# Mutations in a nanobody against a heavy metal-associated domain protein

The target was a heavy metal-associated domain protein from Subdoligranulum.

Target sequence: MPDDTGGRQHRRFPTTNKNQEDRILMKKMMKVEGMHCAGCSGRLKRLLEALPAVESAAADHAAGTAEVTLKSDLSADALKATVEKAGFTLVSVESAG

Starting nanobody, numbered sequentially along the chain: QVQLVESGGGLVQTGDSLRLSCAASGRTSSILTMGWFRQAPGKERELVAAITWISGSTYYADFAKGRFTISRDNAKNMLYLRMSSLKPEDTAVYYCAADVGDVILTDYELYDYWGQGTQVTVSS

Backbone model:
Amino acid sequence: MPDDTGGRQHRRFPTTNKNQEDRILMKKMMKVEGMHCAGCSGRLKRLLEALPAVESAAADHAAGTAEVTLKSDLSADALKATVEKAGFTLVSVESAG
Amino acid sequence: QVQLVESGGGLVQTGDSLRLSCAASGRTSSILTMGWFRQAPGKERELVAAITWISGSTYYADFAKGRFTISRDNAKNMLYLRMSSLKPEDTAVYYCAADVGDVILTDYELYDYWGQGTQVTVSS
């Protein structure tokens, strides 16, 4: 059997420098009124992803929901303003992690 | 129906300070966010700093933190960007932008109003 011990040992990442255990990125779930079509979901997703604190977003017009994954703190007021800019109404926000 | 006019750009040396001004006119009462974007040669327009009217939030890009300060004079409808410790990589056309939402967005395509831009050139 081939031996691969040399490559592994030399390539080890420094333990003190390992990527910080990613804290679970904060997720927020929103209930959103006014999304009546697939284009509505796309518009909301684009606007949410333009927020500086947002890593990624999703919107589901059939369920009337949206989700953001955050790389930094984001106020409910900023979420509300963004949903309203998209043309919809923010009903509630819940943290999911 | 909103007009934005930048001024204050020019040629400066590394380490200098410069203040950009943006005068807003027209139907400005609907404007709730204003900011500065810049576009260097061969790069996309990028958000430098922005400020919201109602929530009072500010944003600075990483390259601007500690060196640039955004401020506003709502009575005069003026937006300012004070830039200090300027470096050659700050060379760009700087644009004033405005939007009706009280939210800072990094995507330049989402801003409704734009100025003509003012050139800032930082030499070594």

Every structure and outcome described here was computed, and none came from a binding measurement.

## Arginine in place of Ile54

The first variant put arginine in place of the nanobody's Ile54, a CDR2 residue with no consistent target contact. Predicted binding was about the same as for the starting design, which remained the reference, meaning the best design so far. The arginine also found no lasting partner, which probably explains why such different chemistry mattered so little.

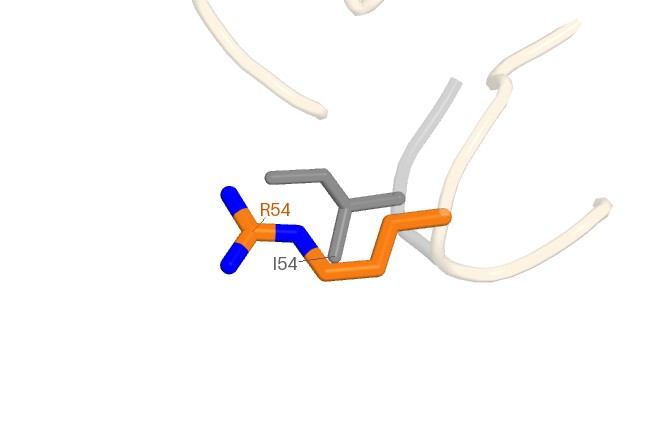
Arginine (orange) in place of Ile54 (gray), with no target residue (blue in these close-ups) near enough to be drawn. The close-ups each come from a single predicted structure, whose polar contacts are dashed; only those that persist from model to model count as bonds in the text.

## Aspartate in place of Glu109

In CDR3, Glu109 formed a salt bridge with the target's Arg46. Shortening it to aspartate left predicted binding essentially unchanged, and the mutation was not kept. The bridge survived, and the nanobody's Asp107 gained contact with target Ala50. Either acidic side chain apparently could reach the flexible arginine.

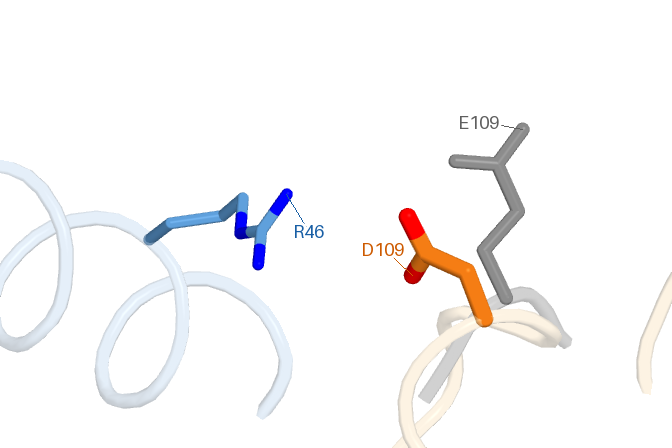
Aspartate in place of Glu109, with target Arg46.

## Tyrosine in place of Asp99

Another CDR3 acid, Asp99, paired with Lys85 on a target helix. Tyrosine in its place was predicted to impair binding severely. The variant could not be placed reliably on the target, so its contacts were unknown, but exchanging a charge partner for a bulky neutral ring was a plausible cause.

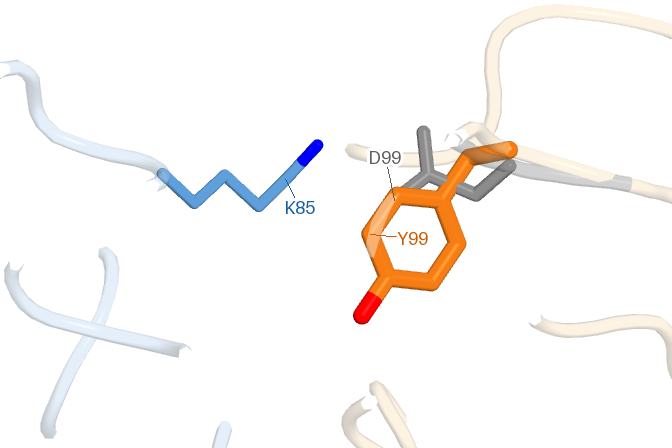
Tyrosine in place of Asp99, overlaid on the reference pose, with target Lys85.

## Serine in place of Ile104

Serine was tried in place of Ile104, a CDR3 residue that only grazed the target's Ala50, Leu51 and Pro52. The result was a large predicted loss, with no dependable model of the complex. Such faint contacts did not explain it; the isoleucine may instead have supported the shape of its own loop.

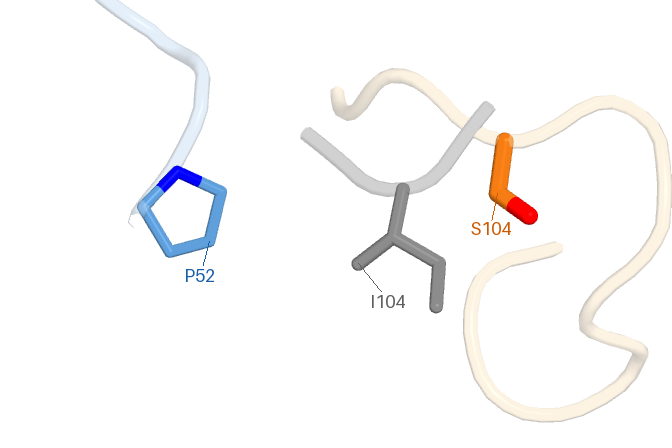
Serine in place of Ile104, beside target Pro52.

## Serine in place of Thr106

Thr106 in CDR3 rested against Pro52, in a target loop, and made two hydrogen bonds to the backbone of target Ala50, one from its own backbone. Serine in its place was predicted to improve binding, and this variant became the reference.

Both hydrogen bonds remained, while the proline contact disappeared. Serine keeps threonine's hydroxyl but lacks its methyl group, so the hydrogen bonds seem to have been what mattered here. The smaller residue may have let them form more comfortably, although the contacts alone did not account for the gain.

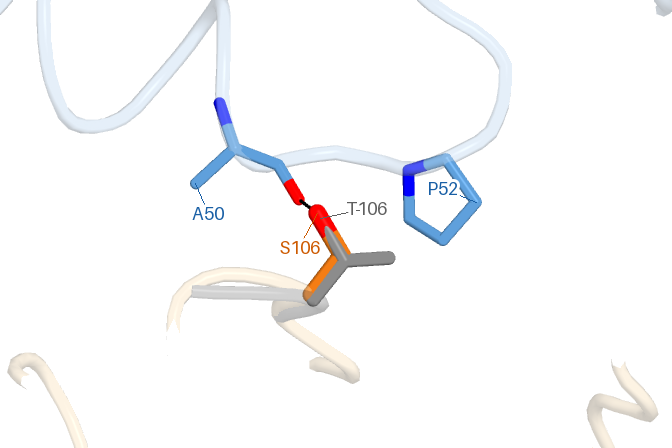
Serine in place of Thr106, with target Ala50 and Pro52.

## Asparagine in place of Leu105

Leu105 of CDR3 nestled against the target's Ala50, Leu51 and Lys85, spanning two helices. Putting asparagine in its place caused a large predicted loss and left the binding arrangement uncertain. Asparagine is not much smaller than leucine, but its amide needs hydrogen-bond partners, which this largely nonpolar patch probably supplied poorly.

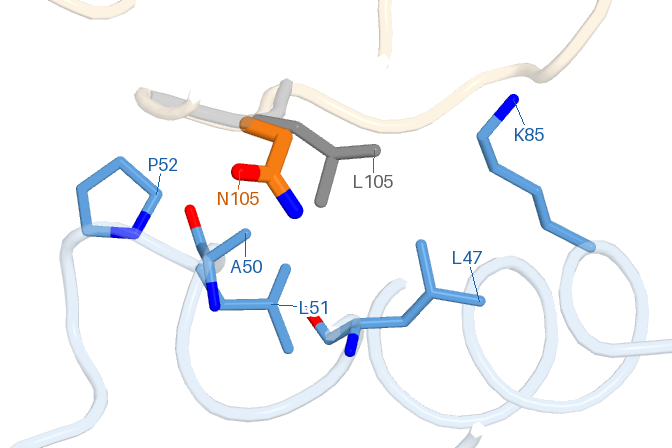
Asparagine in place of Leu105, overlaid on the reference pose, with target Leu47, Ala50, Leu51, Pro52 and Lys85.

## Alanine in place of Thr33

This mutation put alanine in place of Thr33, a CDR1 residue without persistent contact with the target. It was predicted to impair binding greatly, and no well-defined complex emerged. Interface contacts offered no explanation. One possibility is that the threonine helped hold the binding loops in position from within the nanobody.

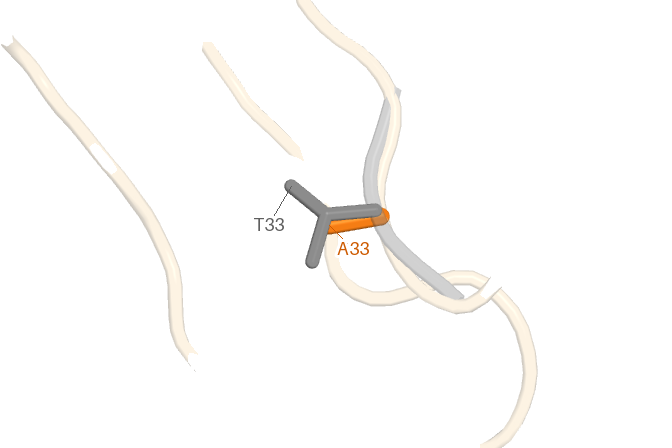
Alanine in place of Thr33, overlaid on the reference pose, with no target residue close enough to show.

## Leucine in place of Asp102

Asp102 in CDR3 made only glancing contact with target Ala81. With leucine in its place, predicted binding fell sharply and the nanobody had no reliable position. That slight contact could hardly explain the loss, but aspartate often stabilizes turns and is comfortable in water, and leucine may have failed in either role.

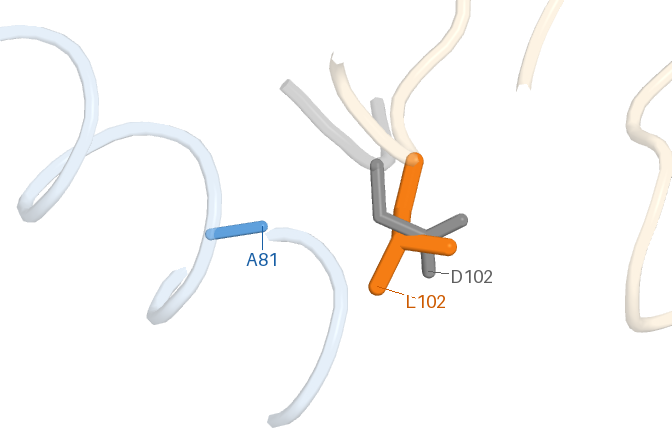
Leucine in place of Asp102, near target Ala81.

## Leucine in place of Ile104

Leucine in place of Ile104 moved a side-chain branch at the CDR3 position that brushed target Ala50, Leu51 and Pro52. A large predicted loss followed, without a trustworthy bound structure. The two residues match in size and are similarly hydrophobic, so the loop may have depended on isoleucine's particular shape, branched right beside the backbone.

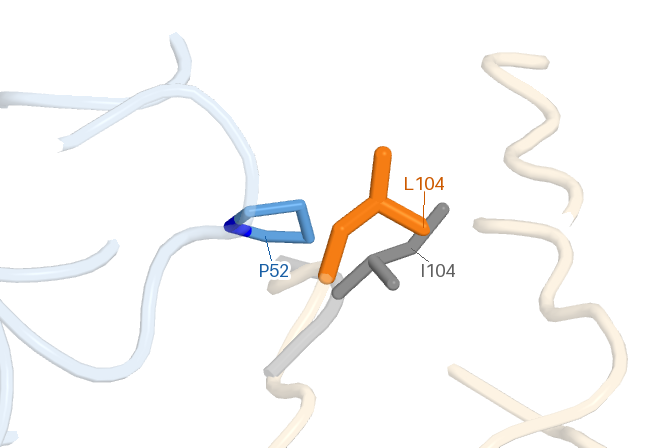
Leucine in place of Ile104, superimposed on the reference pose, with target Pro52.

## Glutamine in place of Val103

Val103 of CDR3 lay against Ala81 on a target helix. Glutamine in its place was predicted to weaken binding substantially, and the new contacts could not be established. A compact nonpolar side chain sits well against alanine's methyl group, whereas glutamine was probably too long or too polar for the space.

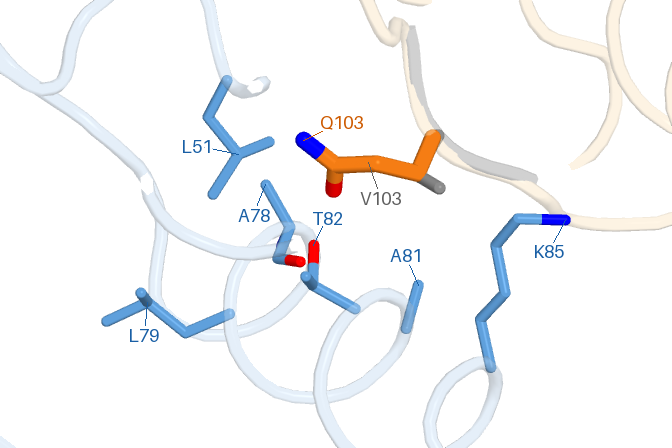
Glutamine in place of Val103, overlaid on the reference pose, with target Leu51, Ala78, Leu79, Ala81, Thr82 and Lys85.

## Aspartate in place of Leu105

Aspartate in place of Leu105 brought a negative charge to the CDR3 position touching target Ala50, Leu51 and Lys85. The predicted loss was large, and the complex was poorly defined. As with asparagine, the likely problem was a polar group where leucine had fitted snugly. The nearby lysine apparently could not offset the cost of burying a charge.

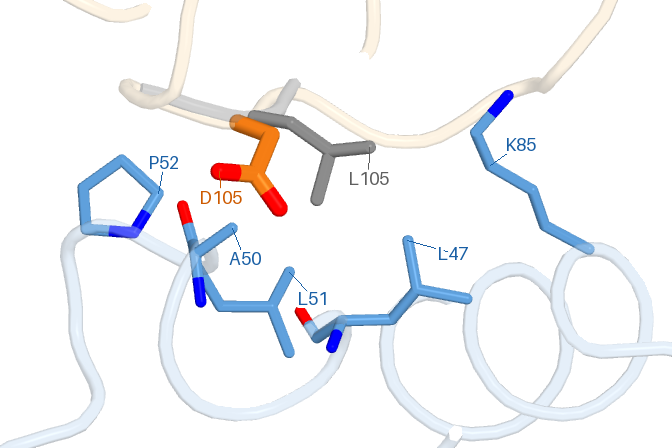
Aspartate in place of Leu105, overlaid on the reference pose, with target Leu47, Ala50, Leu51, Pro52 and Lys85.

## Tyrosine in place of Ile104

The next variant carried tyrosine in place of Ile104, which skimmed the target's Ala50, Leu51 and Pro52. It was predicted to impair binding heavily and yielded no convincing placement. Smaller, equal-sized and larger replacements had now all fared badly, strengthening the inference that CDR3 needed isoleucine's exact shape.

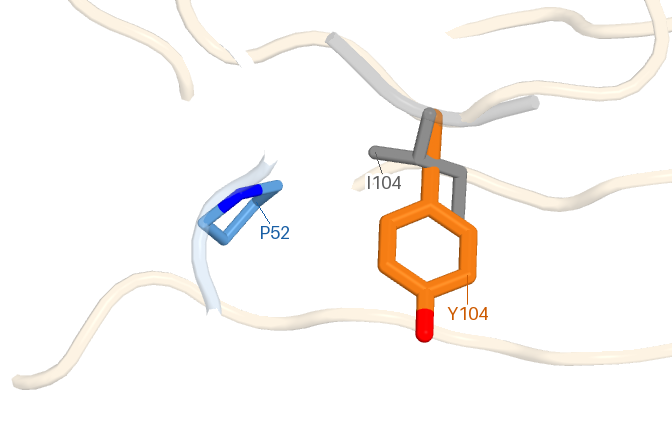
Tyrosine in place of Ile104, superimposed on the reference pose, with target Pro52.

## Alanine in place of Gly101

Gly101 in CDR3 had no stable contact with the target, and alanine in its place added a single methyl group. This produced a large predicted gain. The variant, carrying both Ala101 and Ser106, became the reference.

Ala101 now leaned against target Lys85. Elsewhere, the nanobody's Val103 gained contact with target Ala78, and the backbone of its Leu110 formed a hydrogen bond to target Lys85. The methyl probably filled a small gap beside the lysine. Because alanine allows fewer backbone conformations than glycine, it may also have steadied the loop, which would fit the appearance of contacts away from the mutation.

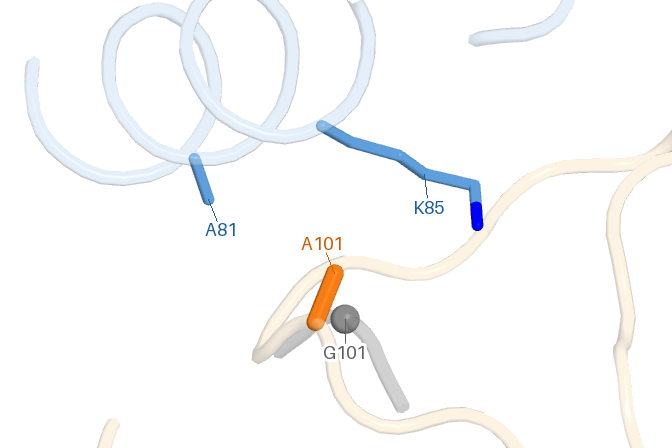
Alanine in place of Gly101, with target Ala81 and Lys85.

## Tryptophan in place of Asp107

CDR3's Asp107 had formed a salt bridge with target Arg46 in the starting design, but in the current reference it merely brushed target Ala50. Tryptophan in its place brought a steep predicted loss and no reliable complex. The light contact did not explain this, though the large ring may have disturbed the neighbouring stretch of CDR3.

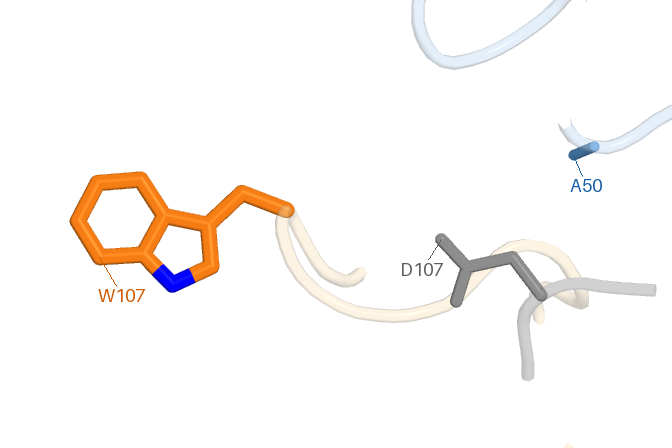
Tryptophan in place of Asp107, overlaid on the reference pose, with target Ala50.

## Lysine in place of Leu110

Leu110 in CDR3 touched target Leu47 and hydrogen-bonded through its backbone to target Lys85. Lysine in its place was predicted to impair binding strongly, leaving the bound arrangement unresolved. The mutation probably sacrificed a hydrophobic contact between two leucines while bringing positive charge near the target's own lysine.

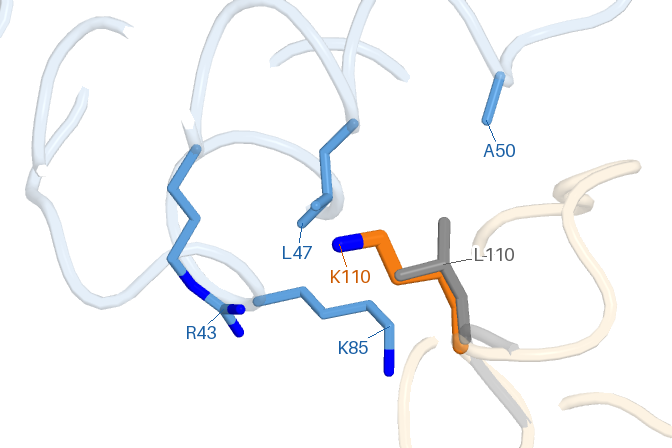
Lysine in place of Leu110, overlaid on the reference pose, with target Arg43, Leu47, Ala50 and Lys85.

## Tryptophan in place of Asp99

The nanobody's Asp99 still formed its salt bridge with target Lys85 when tryptophan was tried in its place. Predicted binding dropped far below that of the reference, and no clear binding mode was found. Like tyrosine, tryptophan removed the charge and added bulk, and either change could have been responsible.

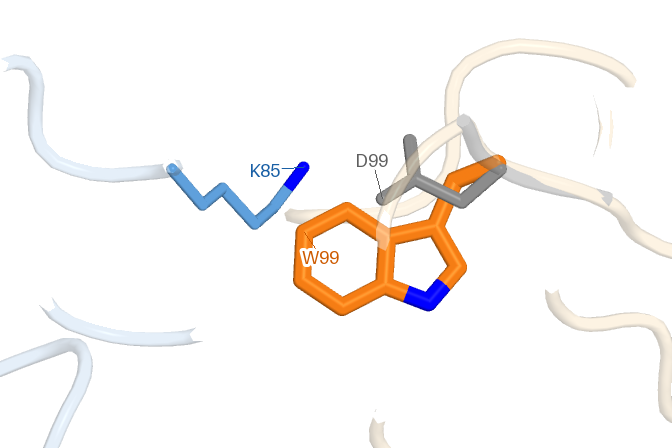
Tryptophan in place of Asp99, superimposed on the reference pose, with target Lys85.

## Tryptophan in place of Leu105

Tryptophan in place of Leu105 enlarged the CDR3 side chain lying against target Ala50, Leu51 and Lys85. The outcome was a large predicted loss.

The tryptophan kept those contacts, reached target Ala81 and hydrogen-bonded to target Thr82. The nanobody's Asp112 also gained a salt bridge with target Lys85, but its Ala101 lost contact with that lysine. The ring may have pushed the loop out of its close fit despite touching more of the target. Together with the polar replacements, this suggested that both size and nonpolar character mattered here.

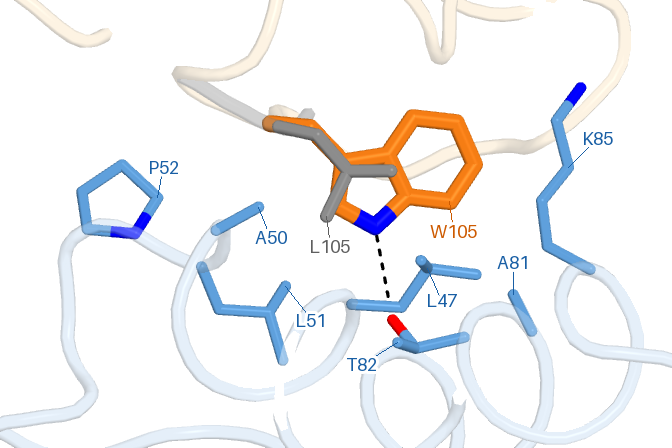
Tryptophan in place of Leu105, with target Leu47, Ala50, Leu51, Pro52, Ala81, Thr82 and Lys85.

## Tyrosine in place of Asp99, alongside Ala101 and Ser106

Tyrosine was again put in place of Asp99, the charge partner of target Lys85, this time in a nanobody carrying Ala101 and Ser106. Once more it was predicted to impair binding severely, with no dependable complex. The two retained mutations apparently had not made the aspartate dispensable.

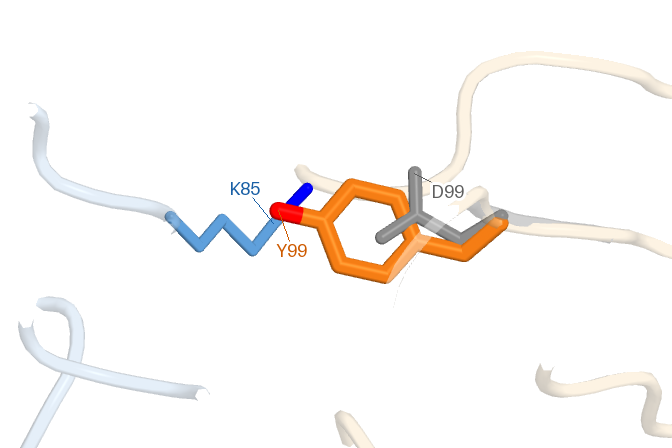
Tyrosine in place of Asp99, overlaid on the reference pose, beside target Lys85.

## Aspartate in place of Ala101

Ala101 of CDR3 sat against target Lys85, and this variant put aspartate in its place. The predicted loss was large, even though the aspartate kept the contact and added a salt bridge to the lysine. The contacts therefore did not explain the result. Stripping water from the carboxylate, or placing it near the nanobody's Asp99 and Asp102, may have cost more than the bridge returned.

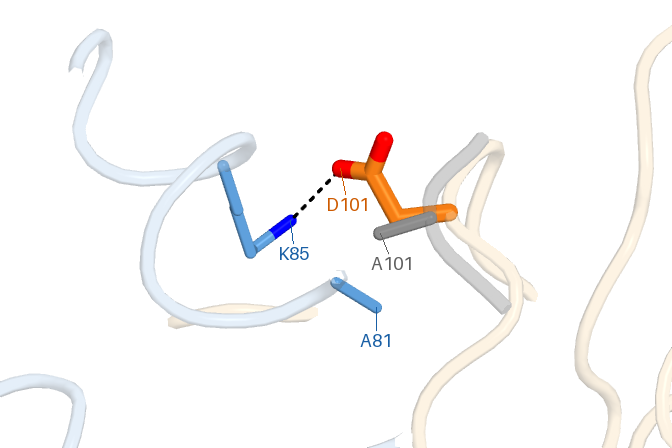
Aspartate in place of Ala101, with target Ala81 and Lys85.

## The final design and what the target wants

The best design carried alanine in place of Gly101 and serine in place of Thr106, and showed a large predicted gain over the starting nanobody.

Final sequence: QVQLVESGGGLVQTGDSLRLSCAASGRTSSILTMGWFRQAPGKERELVAAITWISGSTYYADFAKGRFTISRDNAKNMLYLRMSSLKPEDTAVYYCAADVADVILSDYELYDYWGQGTQVTVSS

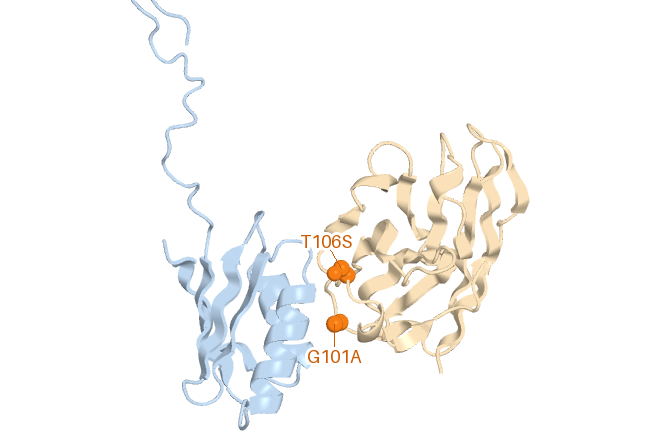
The whole final complex, with the target pale blue, the nanobody pale orange and its changed side chains, Ala101 and Ser106, as orange spheres.

The predictions favored an interface carried by CDR3, with Tyr59 of CDR2 resting on target Pro52. Target Lys85 was central, meeting an acid at nanobody position 99, a small methyl side chain at 101, leucine at 105 and the backbone at 110. Modestly sized nonpolar nanobody residues covered the helices: Val103 on target Ala78 and Ala81, Leu105 on target Ala50 and Leu51, and Leu110 on target Leu47. At nanobody position 106, serine was preferred to threonine and kept the hydrogen bonds to the backbone of target Ala50. The initial salt bridges to target Arg46 were absent from the final interface.

In the nanobody, the predictions argued against aromatic rings at 99, 104, 105 and 107, against the polar or charged replacements tried at 103, 105 and 110, and against aspartate at 101. They also favored keeping Thr33, Asp102, Ile104 and Asp107, which touched the target little or not at all but may have held the binding loop in shape.